# Tuning a minibinder against a flotillin-like protein

The target was a flotillin-like protein from flowering plants (Mesangiospermae), and the sequence used may represent one domain of it. Its binding site combined an exposed strand edge with neighboring helices and loops.

Target sequence: MWYKVASPSEYLVITGVGISDIRLAKKGWILPGQSCSVFDVSPVNYTFEVQAMSAEKLPFVLPAVFTIGPRVDDEQSLFRYAKLISPHDKLSSHVKELVQGIIEGETRVLAASMTMEEIFKGTKDFKQEVFGKVQLELNQFGLLIYNANVKQLVDVPGP

Starting minibinder, 82 residues: DSAWLRRERRLPREDRAAFLEESERQGRRQGYDPDLSDHLDQEVDVYELEDEDGITKVVRFTNAEGDETFYFYNIRRGEENQ

A model of the two together, with the target as the first chain:
Amino acid sequence: MWYKVASPSEYLVITGVGISDIRLAKKGWILPGQSCSVFDVSPVNYTFEVQAMSAEKLPFVLPAVFTIGPRVDDEQSLFRYAKLISPHDKLSSHVKELVQGIIEGETRVLAASMTMEEIFKGTKDFKQEVFGKVQLELNQFGLLIYNANVKQLVDVPGP
Amino acid sequence: DSAWLRRERRLPREDRAAFLEESERQGRRQGYDPDLSDHLDQEVDVYELEDEDGITKVVRFTNAEGDETFYFYNIRRGEENQ
Repeated sequence: MWYKVASPSEYLVITGVGISDIRLAKKGWILPGQSCSVFDVSPVNYTFEVQAMSAEKLPFVLPAVFTIGPRVDDEQSLFRYAKLISPHDKLSSHVKELVQGIIEGETRVLAASMTMEEIFKGTKDFKQEVFGKVQLELNQFGLLIYNANVKQLVDVPGP
Repeated sequence: DSAWLRRERRLPREDRAAFLEESERQGRRQGYDPDLSDHLDQEVDVYELEDEDGITKVVRFTNAEGDETFYFYNIRRGEENQ
């Protein structure tokens, strides 16, 4: 039995005897038969050049950087995030692949329903719709987009 | 399960400084400390995306080159005026 205190950017993840799933805490006693690990709640930057096709099957690129992390003032979000990363580190390929797949999938699905003219003349609406749908998907994992930096869409010369 | 655009507006220039200050306070309430000072002279558009669980406020800054930076704020239902 021992006492542990998490750093300001971390939470303790406590499992074992007397705990049905996981327990999140900033500090506390670790009892015999329990295990304690830490996880970092700091946001992570994800850099992409997402390739997609319009309804006409014309390719384009969306270059973006997403800053994504848990919403730390929401206990349910922290719990979902802790369950997502507790068997992996924060930068594991599992979490990165999940986030990348969501962003790419939502971008490609929306683009496939729009003409190139609609996408490029309505670039503001296209980007906003993609980010809204990405945020909805990320909510299931307790993740929040803190910010996104997006350059102009780039037209890709076709065959 | 879709978010719906319920509100969109372009922020007047005279309102930008106060809005950025409030946006920084809101970011700190959500657990991060955004520095929005680089956006003071940029165009600002504000969007509200609603689903059954609440509102996501999206703030879009556009620089002179047309590059865009988006900030996302979750608003609990019933806290919509700030």

The binder's fourth strand lay alongside the target's strand, with binder E68, F70 and F72 forming backbone hydrogen bonds to target V150, A148 and Y146, respectively. Their side chains reached toward the target helix bearing K127 and F131. Nearby on the target lay a charged patch that included R71, D73 and R80.

All structures and binding effects described here were computed, and none was measured. Each trial was built on the running best and compared with it.

## 1. D1Y

D1Y left predicted affinity about the same. Neither aspartate nor tyrosine made lasting contact with the target from the binder's N-terminal loop, which probably explains the indifference. Contacts appeared elsewhere, including a hydrogen bond from binder D51 to target N139, but the starting design remained the running best.

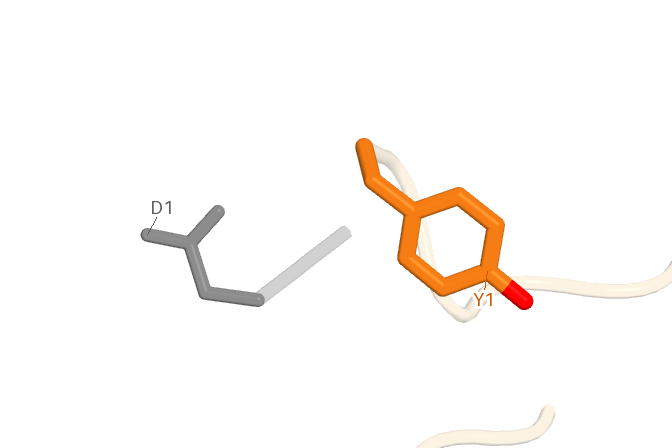
D1Y is shown with the old binder laid onto the new pose, the old side chain gray and the new one orange; target residues, blue in close-ups, are too distant to appear. Throughout, dashed lines are the polar contacts of just the one model drawn; only those that persist from model to model count as bonds in the text.

## 2. G66N

G66N was strongly disfavored by the calculation and was dropped. The glycine, in the binder's fourth strand, had only grazed target Q152, and the variant could not be placed reliably. So slight a contact does not explain the loss. Glycine may have allowed a backbone shape or close approach that asparagine could not.

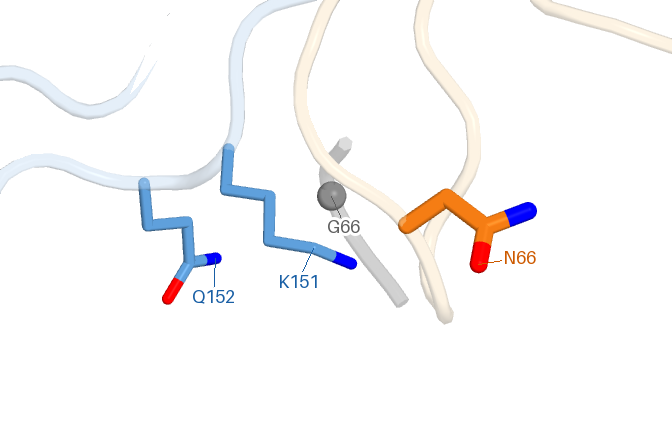
G66N is shown near target K151 and Q152, with the variant laid onto the earlier design's pose.

## 3. F70I

With F70I, the design ranked lower and was set aside. From the middle of the fourth strand, phenylalanine had rested against target K127, F131 and V150 while its backbone bonded to A148. The isoleucine variant had no dependable pose. A shorter, branched side chain plausibly could not cover this hydrophobic surface as a flat ring did.

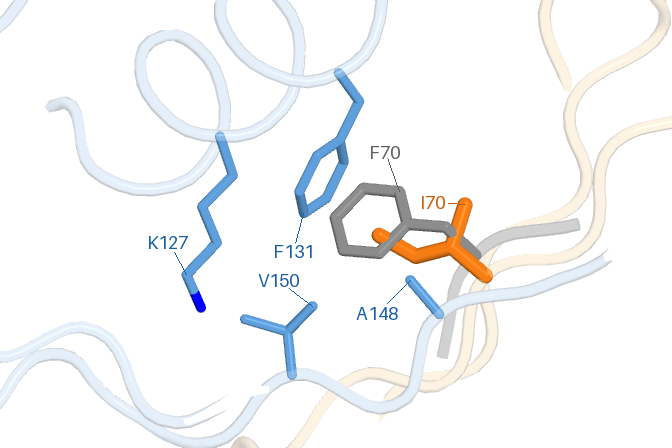
F70I is shown with target K127, F131, A148 and V150.

## 4. F70Y

F70Y ranked about level with the running best, so phenylalanine stayed. Tyrosine preserved the packing against target F131 and V150 and the backbone bond to A148, though not the contact with K127. Read alongside F70I, this suggested that an aromatic ring mattered here more than hydrophobicity alone.

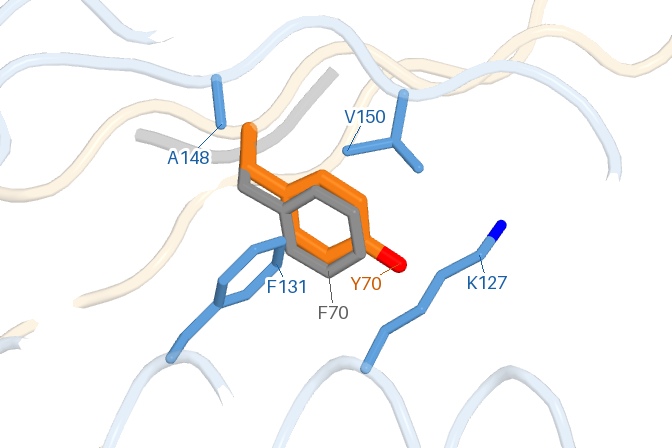
F70Y is shown with target K127, F131, A148 and V150.

## 5. T69S

Predicted affinity increased with T69S, which entered the running best. Threonine and serine both hydrogen-bonded to target N149 from the fourth strand, so removing the methyl group preserved the local chemistry. Elsewhere, binder R29 and Q30 gained packing against target D73, and R29 formed a salt bridge with it. The smaller side chain may have let the binder settle differently, but its own contacts did not explain the gain.

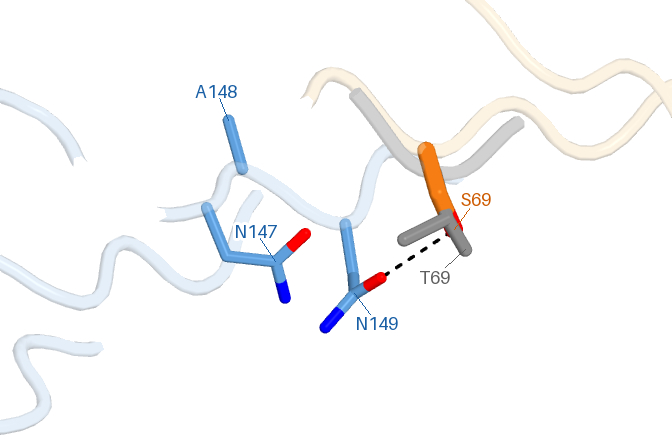
T69S is shown with target N147, A148 and N149.

## 6. W4K and G31W

Together, W4K and G31W were disfavored, and neither loop mutation was kept. Binder W4 had lain against target Q128 and G132, whereas lysine found no stable partner. Binder G31 had brushed target P43, V72 and Y146, and tryptophan there pressed against S9, V41 and V72.

The pose shifted, losing the salt bridge from binder R29 to target D73 and the backbone bond from binder Q30 to target V72. Either the lost ring at position 4 or the added bulk at 31 could have been responsible.

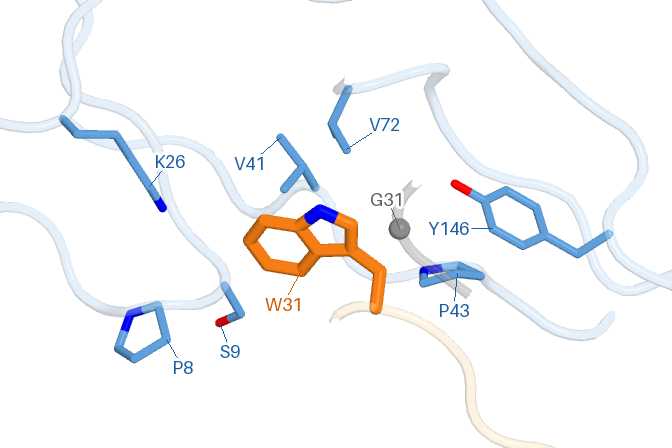
G31W is shown with target residues including S9, V41, P43, V72 and Y146.

## 7. R10K

R10K decreased predicted affinity and was discarded. Arginine, in the binder's first strand, had sat near the similarly positive target K124, while lysine made no persistent contact. Easing that repulsion might have been expected to help, so the local change did not explain the result. The cost may have arisen elsewhere, as binder R29 and Q30 lost their contacts with target D73.

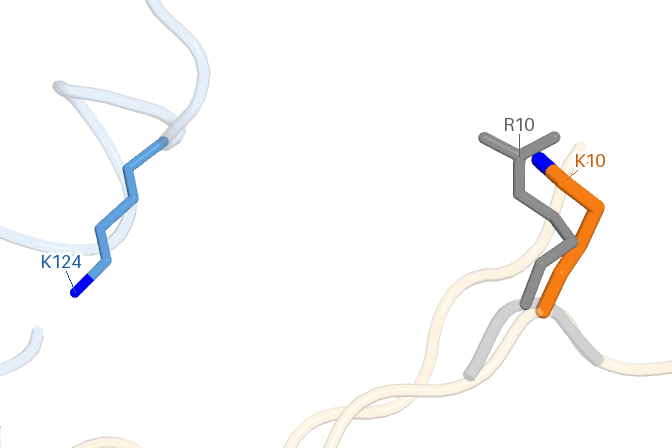
R10K is shown with target K124.

## 8. Y32I

The calculation disfavored Y32I, and tyrosine was retained. From a binder loop, its ring had spread across target P43, T67, Y146 and N147, whereas isoleucine reached only Y146. Binder R29 also lost its hold on target D73, and binder Q30 its backbone bond to target V72. The broad ring probably both covered the surface and steadied the adjoining segment.

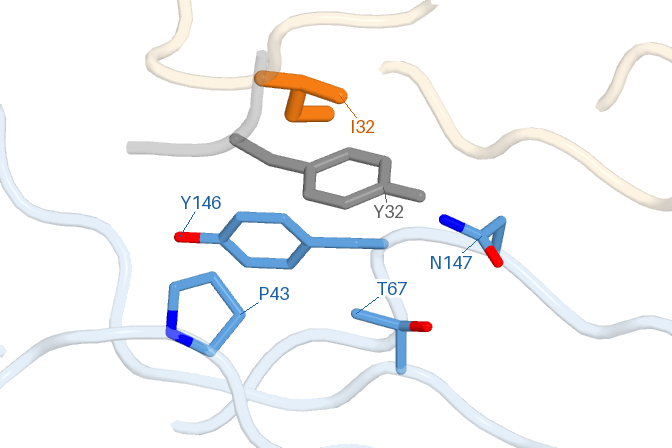
Y32I is shown with target P43, T67, Y146 and N147.

## 9. G31E and Y47P

The pairing of G31E and Y47P ranked far lower and was rejected. Binder G31 had lightly touched target P43, V72 and Y146, and binder Y47, in the second strand, had packed against and hydrogen-bonded to target Q128. No trustworthy pose emerged for the variant. Proline lacks a backbone amide hydrogen and may have disrupted the strand, while glutamate may have crowded the loop; the trial could not separate these effects.

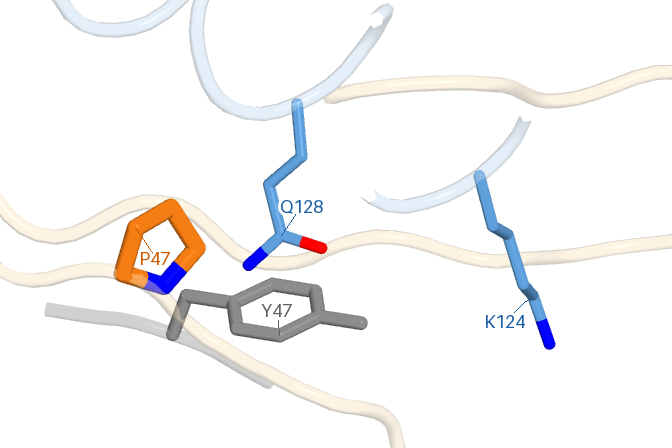
Y47P is shown with target K124 and Q128.

## 10. D53E and N74Q

D53E with N74Q increased predicted affinity, and both joined T69S in the running best. At loop position 53, glutamate kept the salt bridge to target R80 without aspartate's closeness to the negative target D74. In the fourth strand, binder N74 had packed against and hydrogen-bonded to target R71. Glutamine instead packed against R71 and L144 and hydrogen-bonded to N139.

Each mutation added a methylene group while preserving the functional group. The extra reach plausibly helped, although neither mutation could be credited alone.

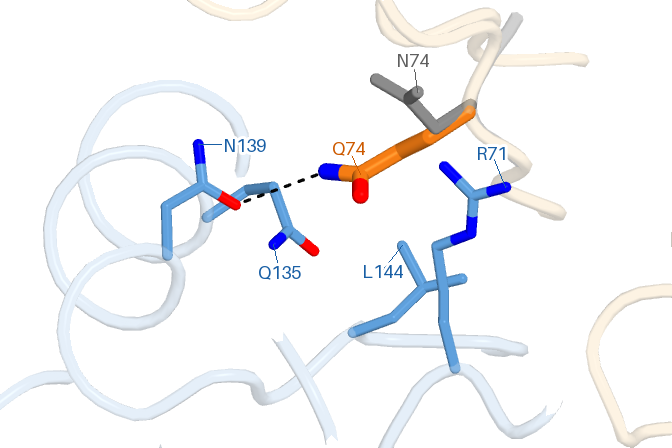
N74Q is shown with target R71, Q135, N139 and L144.

## 11. E53K and E79I

The variant carrying E53K and E79I ranked lower and was not adopted. Lysine at binder position 53 replaced the salt bridge to target R80 with neighboring positive charges. Isoleucine at loop position 79 gave up a salt bridge to target R71 and made no lasting contact. Both changes fitted the idea that these arginines suit acidic partners, though their separate costs were unknown.

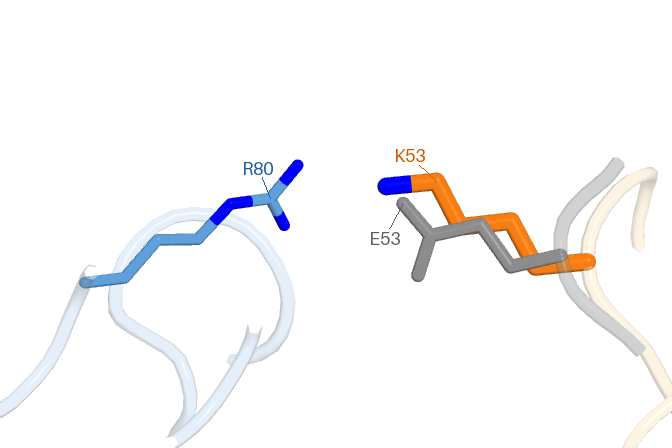
E53K is shown with target R80.

## 12. Y32M and F72Y

Predicted affinity decreased sharply with Y32M and F72Y, leaving the running best unchanged. Binder Y32 had covered target T67, Y146 and N147. Binder F72, in the fourth strand, had nestled against target Q135 and I145 while bonding to the backbone of Y146. The variant's placement was uncertain. Losing the loop's ring, forcing a hydroxyl into a snug site, or both could account for the fall.

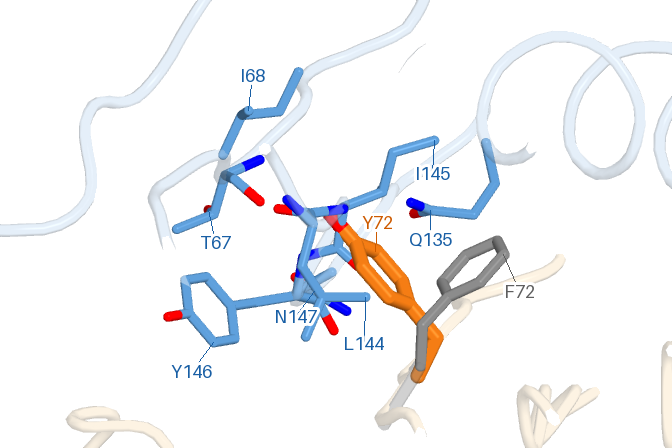
F72Y is shown near target residues including Q135, I145 and Y146, with the variant laid onto the earlier design's pose.

## 13. Y32I

Y32I, now in a binder carrying D53E and N74Q, again ranked lower and was dropped. Isoleucine kept contact with target Y146 but lost T67 and N147. This time binder R29 lost no contact with target D73, which strengthened the inference that reduced coverage at position 32 was itself costly.

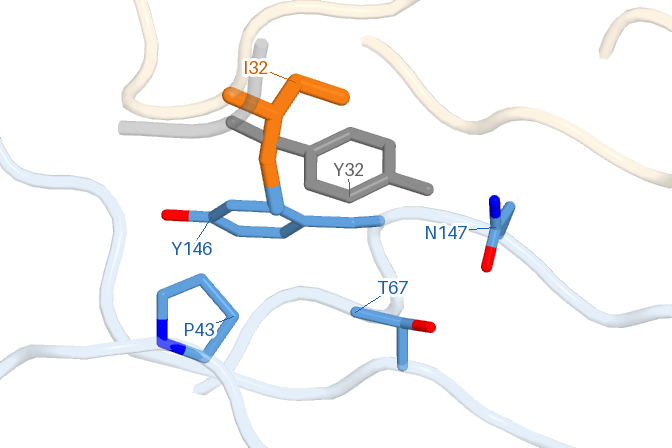
Y32I is shown with target P43, T67, Y146 and N147.

## 14. G27Q

G27Q was favored by the calculation and became part of the running best. Glycine, in the binder's first helix, had made no sustained contact, whereas glutamine reached across to hydrogen-bond with the backbone of target Y146. Binder D67 also gained packing against target K151. The new bond was a likely contributor, and glutamine's greater tendency to form helices may have helped too.

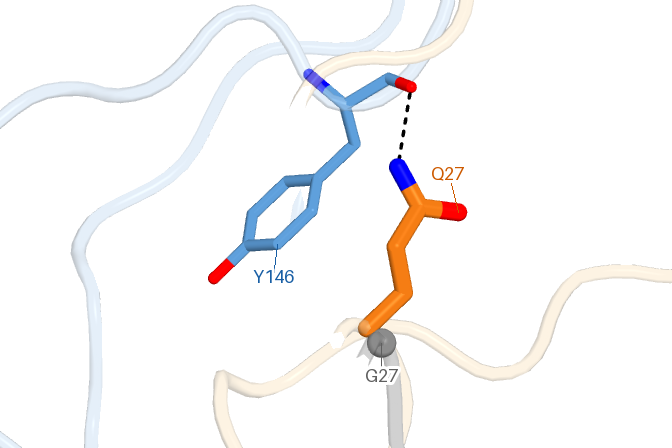
G27Q is shown with target Y146.

## 15. D51T

Predicted affinity decreased with D51T, so aspartate stayed. From the second strand, it had hydrogen-bonded to target N139, which threonine scarcely reached. Packing was also lost between binder Q30 and target D73, and between binder F72 and target Q135. Threonine can form hydrogen bonds, but its hydroxyl probably lacked the reach or orientation of the carboxylate.

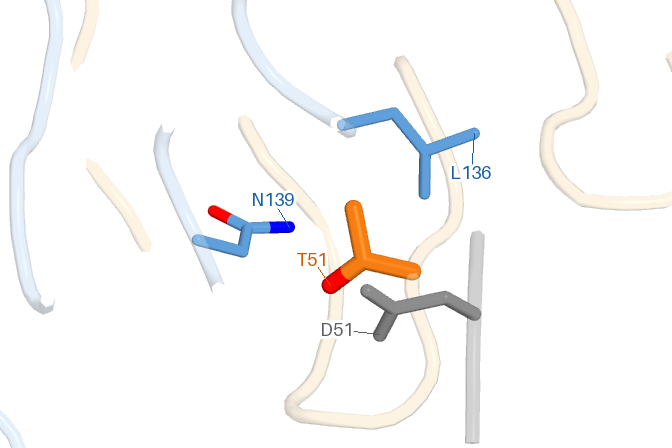
D51T is shown with target L136 and N139.

## 16. Y47Q

Y47Q made little difference to the ranking and was not carried forward. Like tyrosine, glutamine lay against target Q128 from the second strand, and it added a hydrogen bond to that residue. Elsewhere, binder R76 gained a hydrogen bond to target S77, while binder D51 lost its bond to target N139. These changes may have offset one another, and a ring appeared unnecessary here.

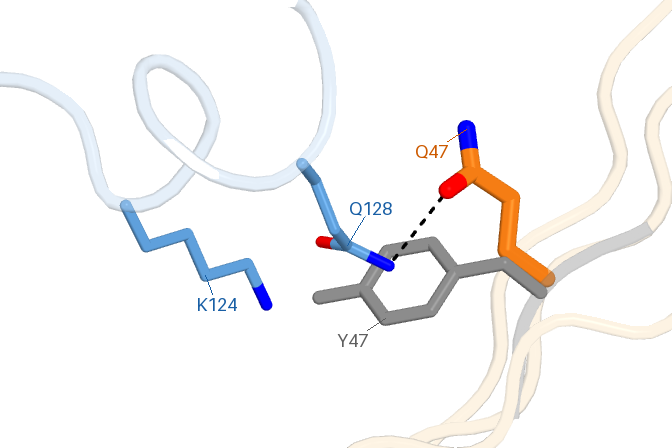
Y47Q is shown with target K124 and Q128.

## 17. Q30L

The calculation disfavored Q30L, and the running best kept its glutamine. Both residues, in the first helix, bonded through their backbone to target V72 and Y146 and packed against R71. Leucine, however, leaned on Y146 in place of D73, and binder Y32 lost contact with target N147. A polar amide probably suited the charged surroundings better than a hydrocarbon did.

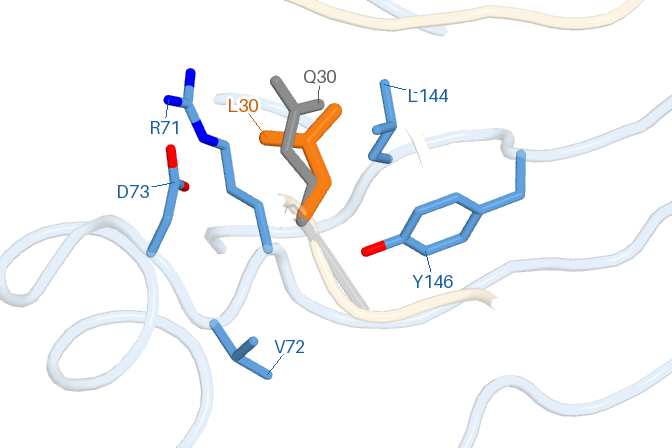
Q30L is shown with target R71, V72, D73, L144 and Y146.

## The resulting design

The overall best carried G27Q, D53E, T69S and N74Q. It ranked far higher than the start, and its interface was predicted with confidence.

Final sequence: DSAWLRRERRLPREDRAAFLEESERQQRRQGYDPDLSDHLDQEVDVYELEDEEGITKVVRFTNAEGDESFYFYQIRRGEENQ

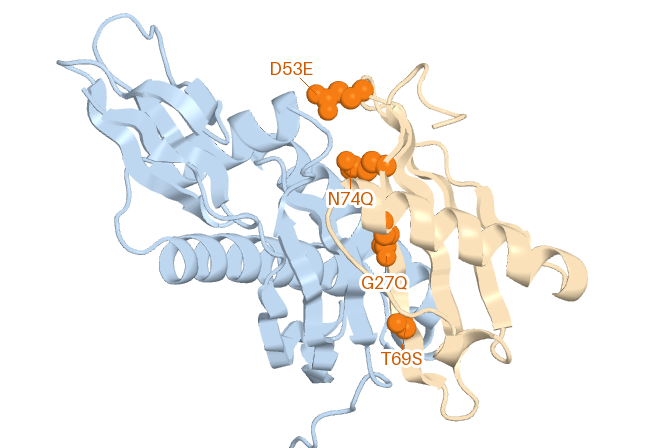
The whole final complex is shown with the target pale blue, the binder pale orange and the side chains that differ from the start as orange spheres.

## What this target wants from a binder

The predictions favored a binder strand paired with target Y146 to V150, with aromatic side chains covering the surface beside it. Binder position 70 accepted phenylalanine or tyrosine against target F131 and V150, and position 32 did better with tyrosine than isoleucine. Binder F72 sat in the same core, although it was never varied alone.

Around that core, the calculation favored polar side chains of suitable length: serine at binder position 69, glutamine at 27 and 30, and aspartate at 51, facing target N139. Binder E53 and Q74 were favored as a pair, as was keeping acids at 53 and 79 opposite target R80 and R71. Binder positions 1 and 47 tolerated tyrosine and glutamine, respectively.

The predictions argued against isoleucine at binder position 32 or 70, leucine at 30, threonine at 51, lysine at 10 and especially asparagine in place of G66. Larger residues at 31, proline at 47, lysine at 4 or 53 and tyrosine at 72 also warranted caution, though each was disfavored only in combination with another mutation.